Engineer: The binder covers a surface of loops and neighbouring strands on a lipocalin-like domain-containing protein from Flavobacterium. It is an antibody Fv, and numbering runs sequentially along each chain.

The target is: MKKTALLFSLFLLLSSCSTTNKIGSAENALNGKWNWVSSSGGFIGKTITPASENKKTILEISNSTIKKYENGNLIFESKYAIKEEPSIYGNERKMILFENDMPKQSFEVKDNKLYLSEECNDCYQSEYVRLK

The starting design is: VH: EVKLVESGGGLVKPGGSLKLSCAASGFNSLAWRMSWIRQTPEKRLEWVATIMQNGLGIYYPDSVKGRFTISKDNARNTLYLQMSSLRSGDTALYYCTRDTYSSNGIAVWGQGTTVTVSS VL: DVLMTQTPLSLPVSLGDQASISCRSSQSLLDKNGNNLLEWYLQKPGQSPKLLIYKASNRASGVPDRFSGSGSGTDFTLKISRVEAEDLGVYYCFQSAHLPLTFGSGTKLEIK

Folding the sequences together gives this model.
Amino acid sequence: MKKTALLFSLFLLLSSCSTTNKIGSAENALNGKWNWVSSSGGFIGKTITPASENKKTILEISNSTIKKYENGNLIFESKYAIKEEPSIYGNERKMILFENDMPKQSFEVKDNKLYLSEECNDCYQSEYVRLK
Amino acid sequence: EVKLVESGGGLVKPGGSLKLSCAASGFNSLAWRMSWIRQTPEKRLEWVATIMQNGLGIYYPDSVKGRFTISKDNARNTLYLQMSSLRSGDTALYYCTRDTYSSNGIAVWGQGTTVTVSS
Amino acid sequence: DVLMTQTPLSLPVSLGDQASISCRSSQSLLDKNGNNLLEWYLQKPGQSPKLLIYKASNRASGVPDRFSGSGSGTDFTLKISRVEAEDLGVYYCFQSAHLPLTFGSGTKLEIK
């Protein structure tokens, strides 16, 4: 463990210069407040929205912590880490890994939009838009 | 430790109703896809209901659609199966289940609760 | 509905034997991502089913490497390289590619 961890740490330092820059940039892009726009998934591929569900969802992401509010009520809070991992969608993706036993999600931030994908078949892919 | 504990089974006459409960511990049930699976006296396994994470979708086979309702109580971390218009063919051991972390598959099963529908 | 046909229904073995169980589906279990949505479960006497294999060939956590799954589309096989006493019970295949979700009828692995 300790000897393996030392060798592993040295290897990580040499290989992680580029990886650390990518992860830090991804974390910065993820920080902020996000308003839920839609989710698509389930066994029949249905798209649901705040209107169809009569539900408003806000994500607040800061200090390596994600908070999720539904209709103003905090329903979820966890520390998280970002790691590139193989995805069920074939390639490596950036994953949000939660501190607790929670399902991981892959993500992409593009402009003012956050795309979150659950890593299970017939599960949901969601779009959020950044709040100012 | 992740656990699922079913309760609420019993003997009921045809046409009757029962509500099954599944107490979840060690995880937030709202965040996970969960299902009811039943095992008949003939040892066949049958899918009964699925509720997607965050309650975003609910699915039933035709054999129970309109008679059974799956739901979650987030405050109690509990999954329910409300059964009505019960038939002798609904006699089974009812399991509560959860998907695995990051993969498809039913990795967490409760011990089951028995429903017997008999005259 | 997708019919899941398991063969054999009963498989008597001696400890240490190799065992092979077949599962055929009436429709392809490939999803749009190229995954075969086929799982194998073992139910030991008096216990709940336990996941052995997911996506046709991936062993679940804690499953010994003497278990292997193979196949694609409609034809799938579970192999046990050296049967141990703890492997005895009923094996079920399961598909999650099509509604309704369906199980095979089971294969009982038992001592000769």
């Amino acid at each position: 463990m300790k000897k393996t961890a030392l060798l592993f740490s040295l290897f990580l330092l040499l290989s992680s210069c580029s990886t650390t820059n990518k992860i830090g940039s991804a974390e910065n892009a993820l920080n902020g407040k996000w308003n839920w726009v839609s989710s698509s998934g389930g066994f029949i591929g249905k798209t649901i929205t705040p209107a169809s569900e009569n539900k408003k969802t806000i994500l607040e992401i800061s200090n390596s912590t994600i908070k999720k509010y539904e209709n103003g009520n905090l329903i979820f809070e966890s520390k998280y880490a970002i790691k590139e991992e193989p995805s069920i969608y074939g390639n490596e993706r950036k994953m949000i890994l939660f501190e607790n036993d929670m399902p991981k999600q892959s993500f992409e931030v593009k402009d003012n939009k956050l795309y979150l994908s659950e890593e299970c078949n017939d599960c949901y892919q969601s779009e959020y838009v950044r709040l100012k | 430790e992740v656990k699922l504990v079913e309760s609420g089974g019993g003997l009921v006459k045809p046409g009757g109703s029962l509500k099954l409960s599944c107490a979840a511990s060690g995880f937030n049930s709202l965040a996970w896809r969960m299902s009811w699976i039943r095992q008949t006296p003939e040892k066949r396994l049958e899918w009964v209901a699925t509720i997607m994470q965050n309650g975003l979708g609910i699915y039933y086979p035709d054999s129970v659609k309109g008679r059974f309702t799956i739901s979650k109580d987030n405050a109690r971390n509990t999954l329910y199966l409300q059964m009505s218009s019960l038939r002798s063919g609904d006699t089974a051991l009812y399991y509560c289940t959860r998907d695995t972390y990051s993969s498809n598959g039913i990795a967490v099963w409760g011990q089951g609760t028995t429903v017997t529908v008999s005259s | 509905d997708v019919l899941m046909t398991q063969t054999p229904l009963s498989l008597p073995v001696s400890l240490g034997d190799q065992a092979s169980i077949s599962c055929r589906s009436s429709q392809s279990l490939l999803d749009k991502n190229g995954n075969n949505l086929l799982e194998w479960y073992l139910q030991k006497p008096g216990q709940s089913p336990k996941l052995l294999i997911y996506k046709a060939s991936n062993r679940a956590s804690g499953v010994p490497d003497r278990f292997s799954g193979s196949g694609s589309g409609t034809d799938f096989t579970l192999k046990i390289s050296r049967v141990e006493a703890e492997d005895l019970g009923v094996y079920y295949c399961f598909q999650s590619a099509h509604l309704p979700l369906t199980f095979g009828s089971g294969t009982k692995l038992e001592i000769k």

Analyst: All structures and binding outcomes here are computed, not measured. I label binder residues heavy or light; any other residue is the target's.

Engineer: The first step is heavy L56V. Should it count as a downgrade from the starting design?

Analyst: No, it is predicted to be a lateral move. Heavy Leu56, in CDR-H2, rests against target Ile48 and Tyr124, and the shorter valine still reaches both. Hydrogen bonds from this loop's backbone to Tyr124 disappear, while heavy Met52 gains contact with target Phe43, perhaps compensating. The starting design remains the current lead.

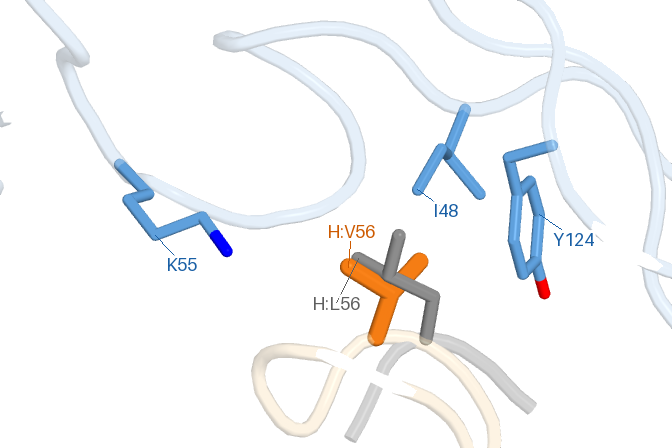
Heavy L56V is shown near target Ile48, Lys55 and Tyr124, with the old side chain gray, the new one orange and target residues blue. Only one of the repeated predictions is pictured each time, with dashes for its possible hydrogen bonds; some don't hold up in repeat predictions, and the text doesn't count them.

Engineer: Does heavy F27Y + heavy S103R strengthen or weaken the complex?

Analyst: It weakens the predicted complex. Heavy Phe27 in CDR-H1 only grazes target Asp101, and heavy Ser103 in CDR-H3 has no consistent partner. The variant cannot be placed reliably on the target, so contacts don't explain the decline. Neither edit is kept.

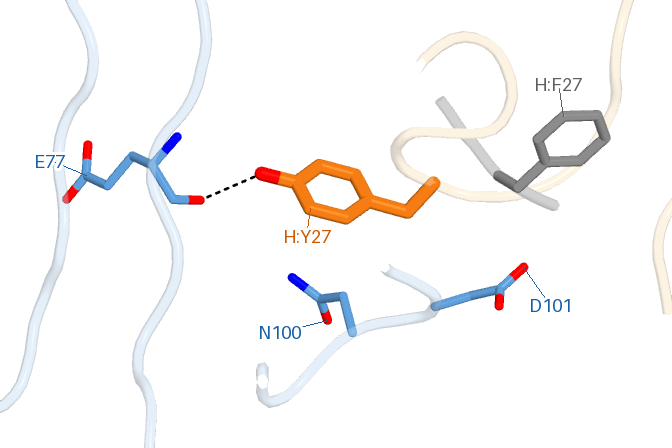
Heavy F27Y is shown with target Glu77, Asn100 and Asp101.

Engineer: Does heavy A31F + heavy N104D improve recognition of the target?

Analyst: Yes, modelled recognition improves. Heavy Ala31 in CDR-H1 touches target Met102, whereas phenylalanine also reaches Phe76, plausibly burying more hydrophobic surface. In CDR-H3, heavy Asn104 hydrogen-bonds to target Asn121, but the aspartate has no stable contact in this model. The ring is the more obvious explanation, though neither edit is tested alone. Both enter the current lead.

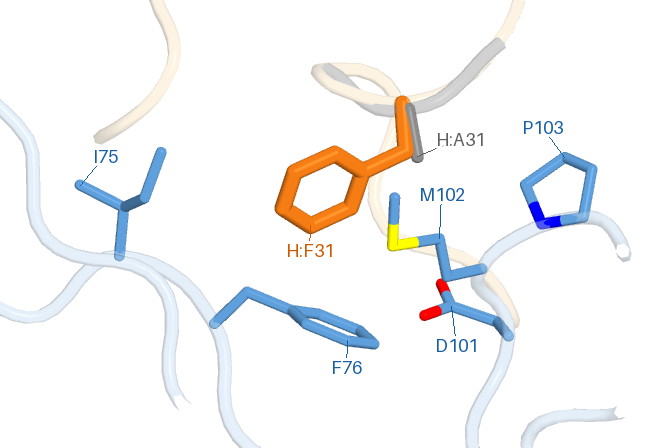
Heavy A31F is shown with target Ile75, Phe76, Met102 and Pro103.

Engineer: Does heavy Q53R weaken binding?

Analyst: Yes, predicted binding falls sharply. Heavy Gln53 in CDR-H2 lies against target Glu118 and hydrogen-bonds to it. Arginine might seem a natural partner for that acid, yet no dependable bound arrangement emerges. It may be too bulky for the site, though no contacts confirm that. Glutamine stays.

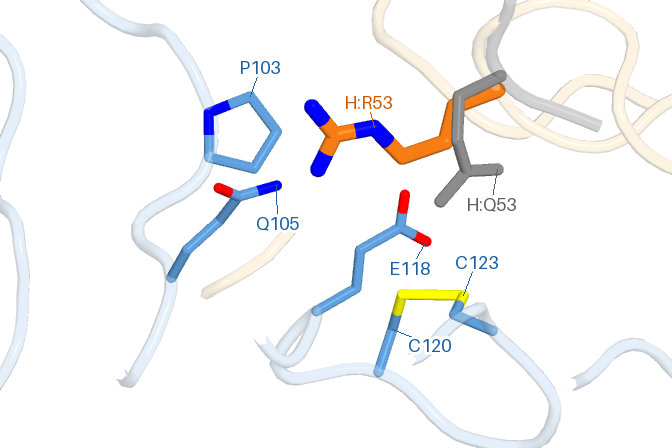
Heavy Q53R is shown with target Gln105, Glu118, Cys120 and Cys123.

Engineer: What would you anticipate from heavy Y101N + light D31N?

Analyst: An improvement in computed binding. Heavy Tyr101 in CDR-H3 leans on target Pro103, while asparagine only skims Met102, Pro103 and Lys104. In CDR-L1, light Asp31 hardly reaches target Asn121, but light Asn31 hydrogen-bonds to it. An amide can both donate and accept hydrogen bonds, which may suit that partner, although the edits' effects can't be separated. Both are carried forward.

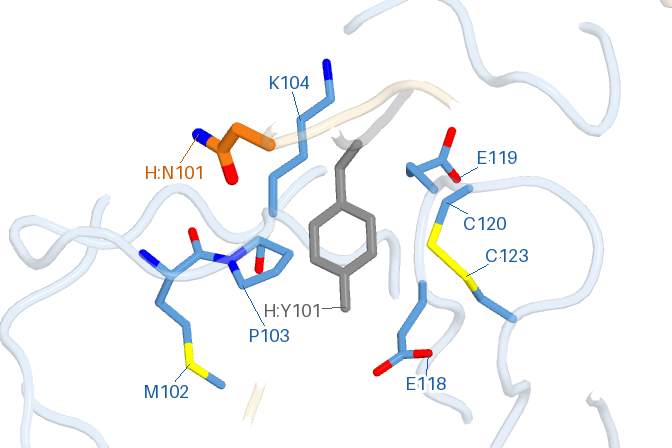
Heavy Y101N is shown with target Met102, Pro103, Lys104 and Glu118.

Engineer: Is heavy S102E an upgrade?

Analyst: Yes, a predicted upgrade. At this CDR-H3 position, serine and glutamate both just brush target Lys104 and Glu119. Neighbouring heavy Asn101 gains a hydrogen bond to the backbone of target Met102. The loop may settle better, or the acid may feel the lysine's charge, but its own contacts explain little. The edit joins the current lead.

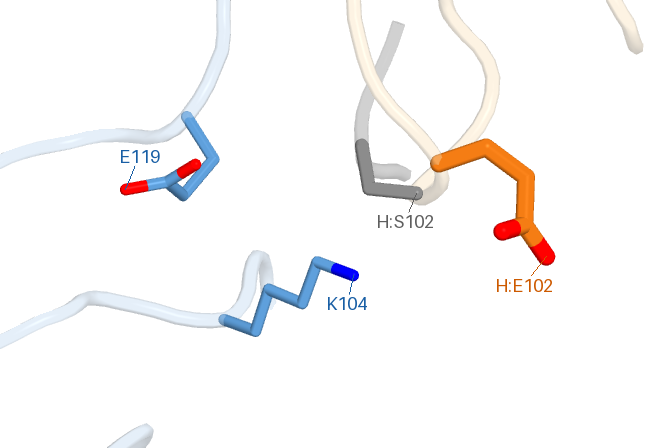
Heavy S102E is shown with target Lys104 and Glu119.

Engineer: Should heavy Q53A + light A97L be considered a downgrade?

Analyst: Yes, the prediction is a downgrade. Alanine cannot make the hydrogen bond from heavy Gln53 to target Glu118, and heavy Asn101 loses its bond to Met102. In CDR-L3, light Ala97 has no regular contact, and leucine only skirts target Phe43, Asn121 and Asp122, apparently too little to compensate. The pair is dropped.

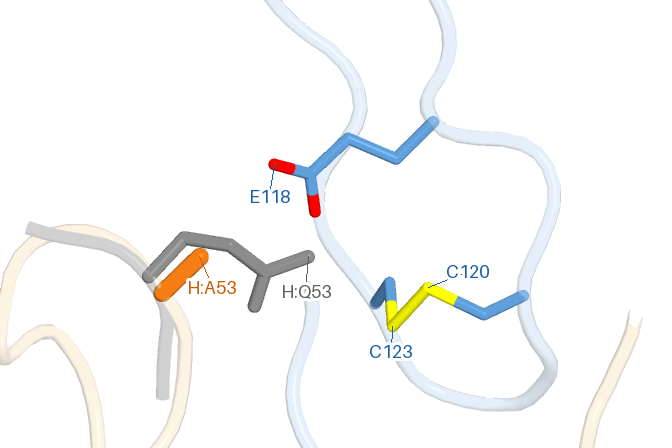
Heavy Q53A is shown with target Glu118, Cys120 and Cys123.

Engineer: Is the complex stronger or weaker with heavy L56T + heavy N101L?

Analyst: Weaker, as modelled. Heavy Thr56 retains the packing with target Ile48 and Tyr124 but loses the backbone hydrogen bond. Heavy Asn101 bonds to the backbone of target Met102 and Lys104, which a leucine side chain cannot do; it merely grazes Pro103. Light Asn35 also loses its bond to target Ile88. Since valine is tolerated at heavy position 56, I suspect heavy N101L, but this step doesn't isolate it. Neither edit stays.

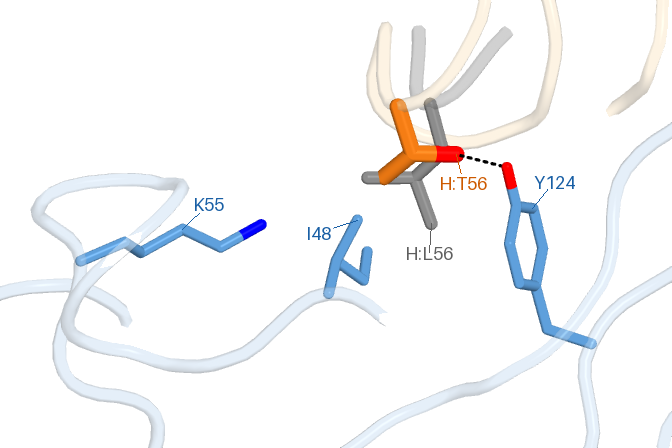
Heavy L56T is shown with target Ile48, Lys55 and Tyr124.

Engineer: Does light L99R confer better recognition?

Analyst: No, predicted recognition is about the same. Light Leu99 in CDR-L3 sits against target Phe43, and so does arginine, possibly through its hydrocarbon stem. Light Leu101 loses contact with that ring at no evident cost. The current lead is unchanged.

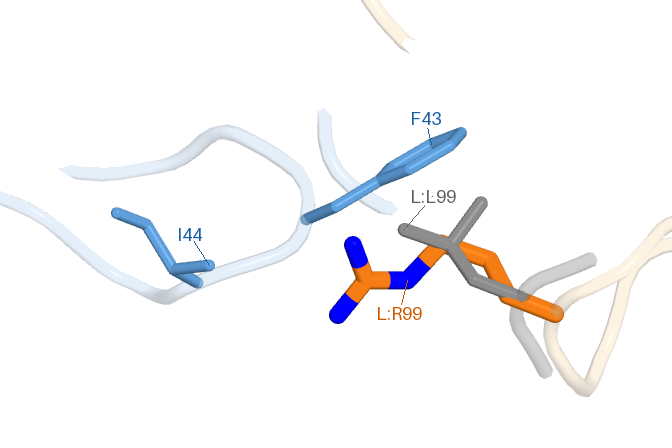
Light L99R is shown with target Phe43 and Ile44.

Engineer: Does light N35Y + light L37I weaken binding?

Analyst: No, computed binding looks unaffected. Both edits are in CDR-L1. Light Asn35 hydrogen-bonds to the backbone of target Ile88, and tyrosine trades that bond for packing. Light Ile37 meets target Asn121 as the leucine does. Elsewhere, heavy Gln53 gains contact with Tyr124, while heavy Met52 loses Cys123 and heavy Asn101 loses its bond to Met102. The exchanges seem to cancel, and the pair isn't adopted.

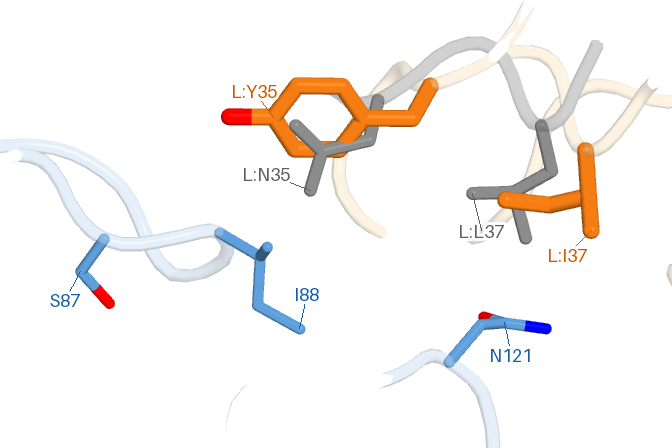
Light N35Y + light L37I is shown with target Ser87, Ile88 and Asn121.

Engineer: What outcome would you expect from heavy N54E + light N35Y?

Analyst: A predicted improvement. Heavy Asn54 in CDR-H2 scarcely meets target Lys68, whereas glutamate forms a salt bridge with it, despite the nearby negative charge of Glu70. Light Tyr35 now packs against target Ile88 while preserving the hydrogen bond to its backbone. These gains apparently outweigh lost heavy-chain contacts with Ile75, Cys123 and the Met102 backbone. Because the tyrosine behaves differently from the previous step, the salt bridge can't take sole credit. Both edits enter the current lead.

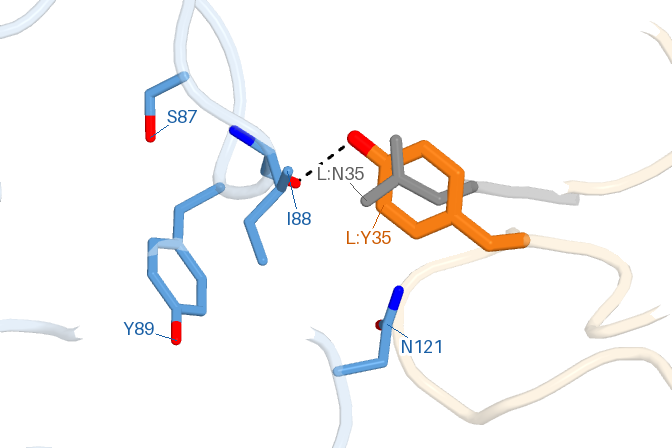
Light N35Y is shown with target Ser87, Ile88, Tyr89 and Asn121.

Engineer: On this background, is heavy Q53A + light A97L an upgrade?

Analyst: No, it is modelled as more of a sidegrade. Heavy Ala53 again gives up the hydrogen bond to target Glu118, and light Leu97 only brushes Phe43. This time heavy Met52 regains Cys123, and the heavy Asn101 bond to Met102 is already absent, which may explain why the same pair costs less. It is not kept.

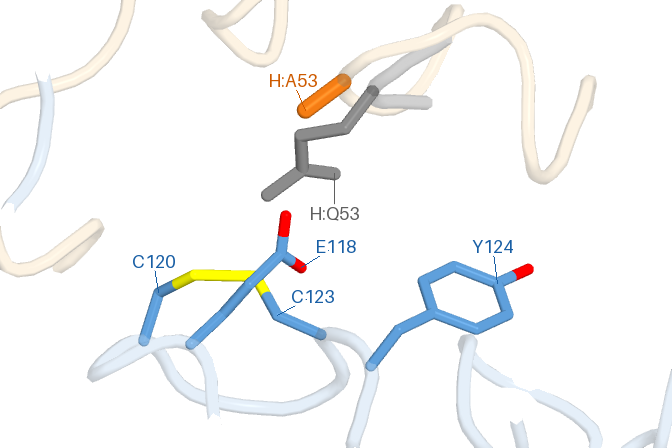
Heavy Q53A is shown with target Glu118, Cys120, Cys123 and Tyr124.

Engineer: Would heavy R33W + heavy N101Y be a downgrade from the current lead?

Analyst: Yes, a large predicted downgrade. Heavy Arg33 in CDR-H1 hydrogen-bonds to the backbone of target Asn121; tryptophan instead lies against Phe43, Asp122 and Cys123. Heavy Tyr101 replaces faint contacts with packing along target Met102 to Lys104 and a bond to the Lys104 backbone. Heavy Glu102 gains a salt bridge to that lysine, while heavy Phe27 loses target Asp101. Added contacts may be no substitute for the arginine's polar anchor, though the blame can't be divided. Both edits are discarded.

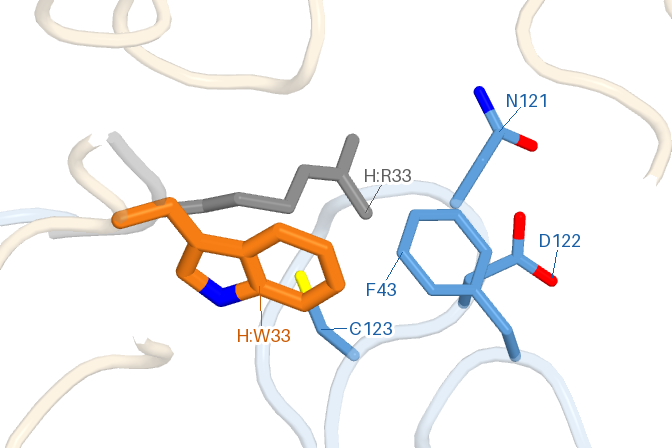
Heavy R33W is shown with target Phe43, Asn121, Asp122 and Cys123.

Engineer: Does heavy F31R + light N33H strengthen the complex or weaken it?

Analyst: It greatly weakens the modelled complex. Heavy Phe31 covers target Phe76 and Met102. Arginine keeps Met102 and bonds to the Ile75 backbone, but gives up Phe76 and brings positive charge near Lys68. In CDR-L1, light His33 rests on target Tyr89, which the asparagine hardly touches. Repulsion and lost aromatic packing are plausible causes, although the histidine may contribute. The current lead stands.

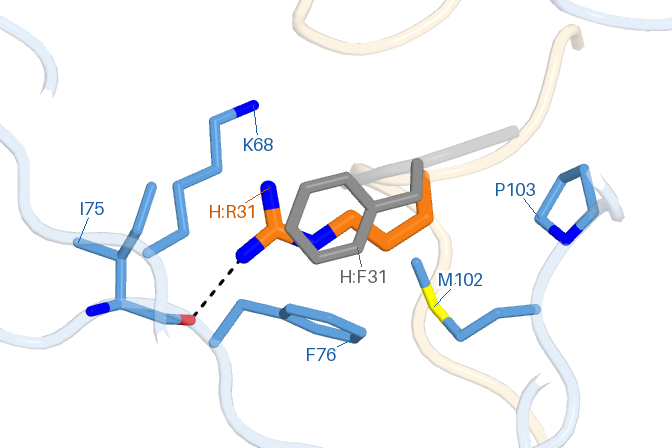
Heavy F31R is shown with target Lys68, Ile75, Phe76 and Met102.

Engineer: Does recognition improve with heavy T50A + heavy Y59R?

Analyst: No, predicted recognition becomes much worse. Both CDR-H2 positions contact target Phe43. Heavy Ala50 no longer reaches it, and heavy Arg59 stays against Phe43 and Ile44 but lacks the tyrosine's hydrogen bond to the Phe43 backbone. Heavy Arg33 and heavy Met52 pick up contact with the ring without rescuing the design, suggesting that this loop needs a precise fit. Neither edit is retained.

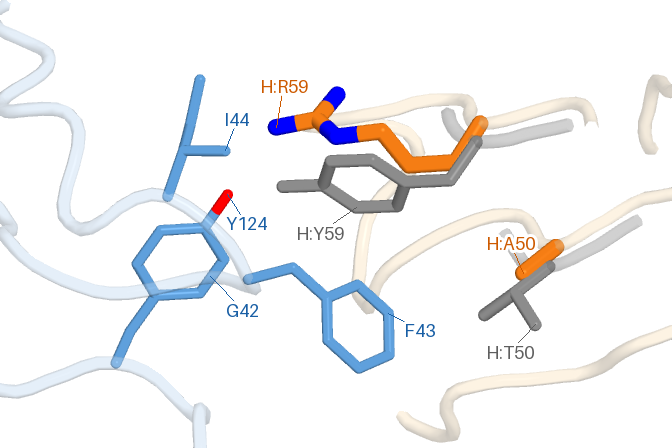
Heavy T50A + heavy Y59R is shown with target Gly42, Phe43, Ile44 and Tyr124.

Engineer: Does heavy R98G + heavy D104V weaken binding?

Analyst: Yes, severely, according to the prediction. In the current lead's CDR-H3, heavy Arg98 forms a salt bridge with target Asp101, and heavy Asp104 by now hydrogen-bonds to both the backbone and side chain of Asn121. Glycine and valine offer neither interaction, and glycine may loosen the loop. With no trustworthy placement for the variant, that remains an inference. The pair is rejected.

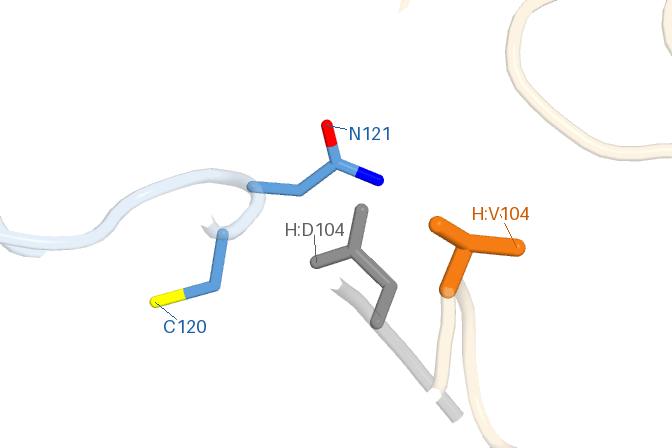
Heavy D104V is shown with target Cys120 and Asn121.

Engineer: Which design comes out best overall?

Analyst: The one carrying heavy A31F + N54E + Y101N + S102E + N104D and light D31N + N35Y. It is predicted to bind far better than the start, with a confidently modelled interface.

Its sequence is: VH: EVKLVESGGGLVKPGGSLKLSCAASGFNSLFWRMSWIRQTPEKRLEWVATIMQEGLGIYYPDSVKGRFTISKDNARNTLYLQMSSLRSGDTALYYCTRDTNESDGIAVWGQGTTVTVSS VL: DVLMTQTPLSLPVSLGDQASISCRSSQSLLNKNGYNLLEWYLQKPGQSPKLLIYKASNRASGVPDRFSGSGSGTDFTLKISRVEAEDLGVYYCFQSAHLPLTFGSGTKLEIK

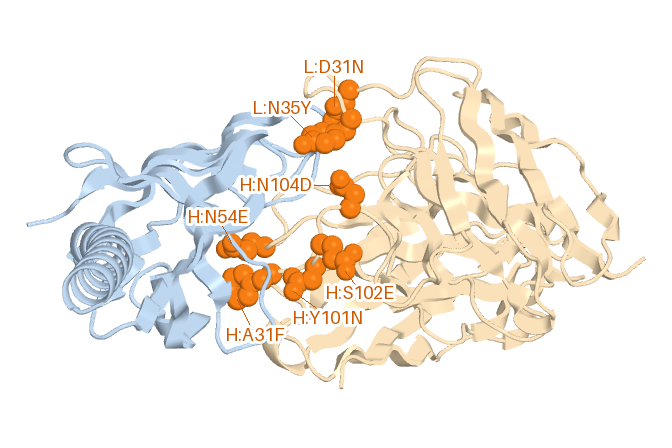
The whole final complex is shown with the target pale blue, the binder pale orange and side chains that differ from the start as orange spheres.

Engineer: So what does this target want from a binder?

Analyst: The predictions favor nonpolar cover for its hydrophobic patches: an aromatic ring at heavy 31 over Phe76 and Met102, leucine or valine at heavy 56 against Ile48 and Tyr124, and light Tyr35 on Ile88. Around Phe43 they favor heavy Thr50 with the hydrogen-bonding heavy Tyr59, while light 99 accepts leucine or arginine.

They also favor matched polar partners: heavy Arg33, heavy Asp104 and light Asn31 around target Asn121, heavy Arg98 opposite Asp101, and heavy Glu54 opposite Lys68. A small amide at heavy 101 and an acid at heavy 102 suit the best design, and glutamine is the safest choice at heavy 53, facing Glu118.

Most of this evidence comes from paired edits, so individual assignments are tentative. The predictions argue against arginine at heavy 53, probably also at heavy 31 and 59, and against swapping polar anchors for hydrophobic side chains, even when the swap adds contacts.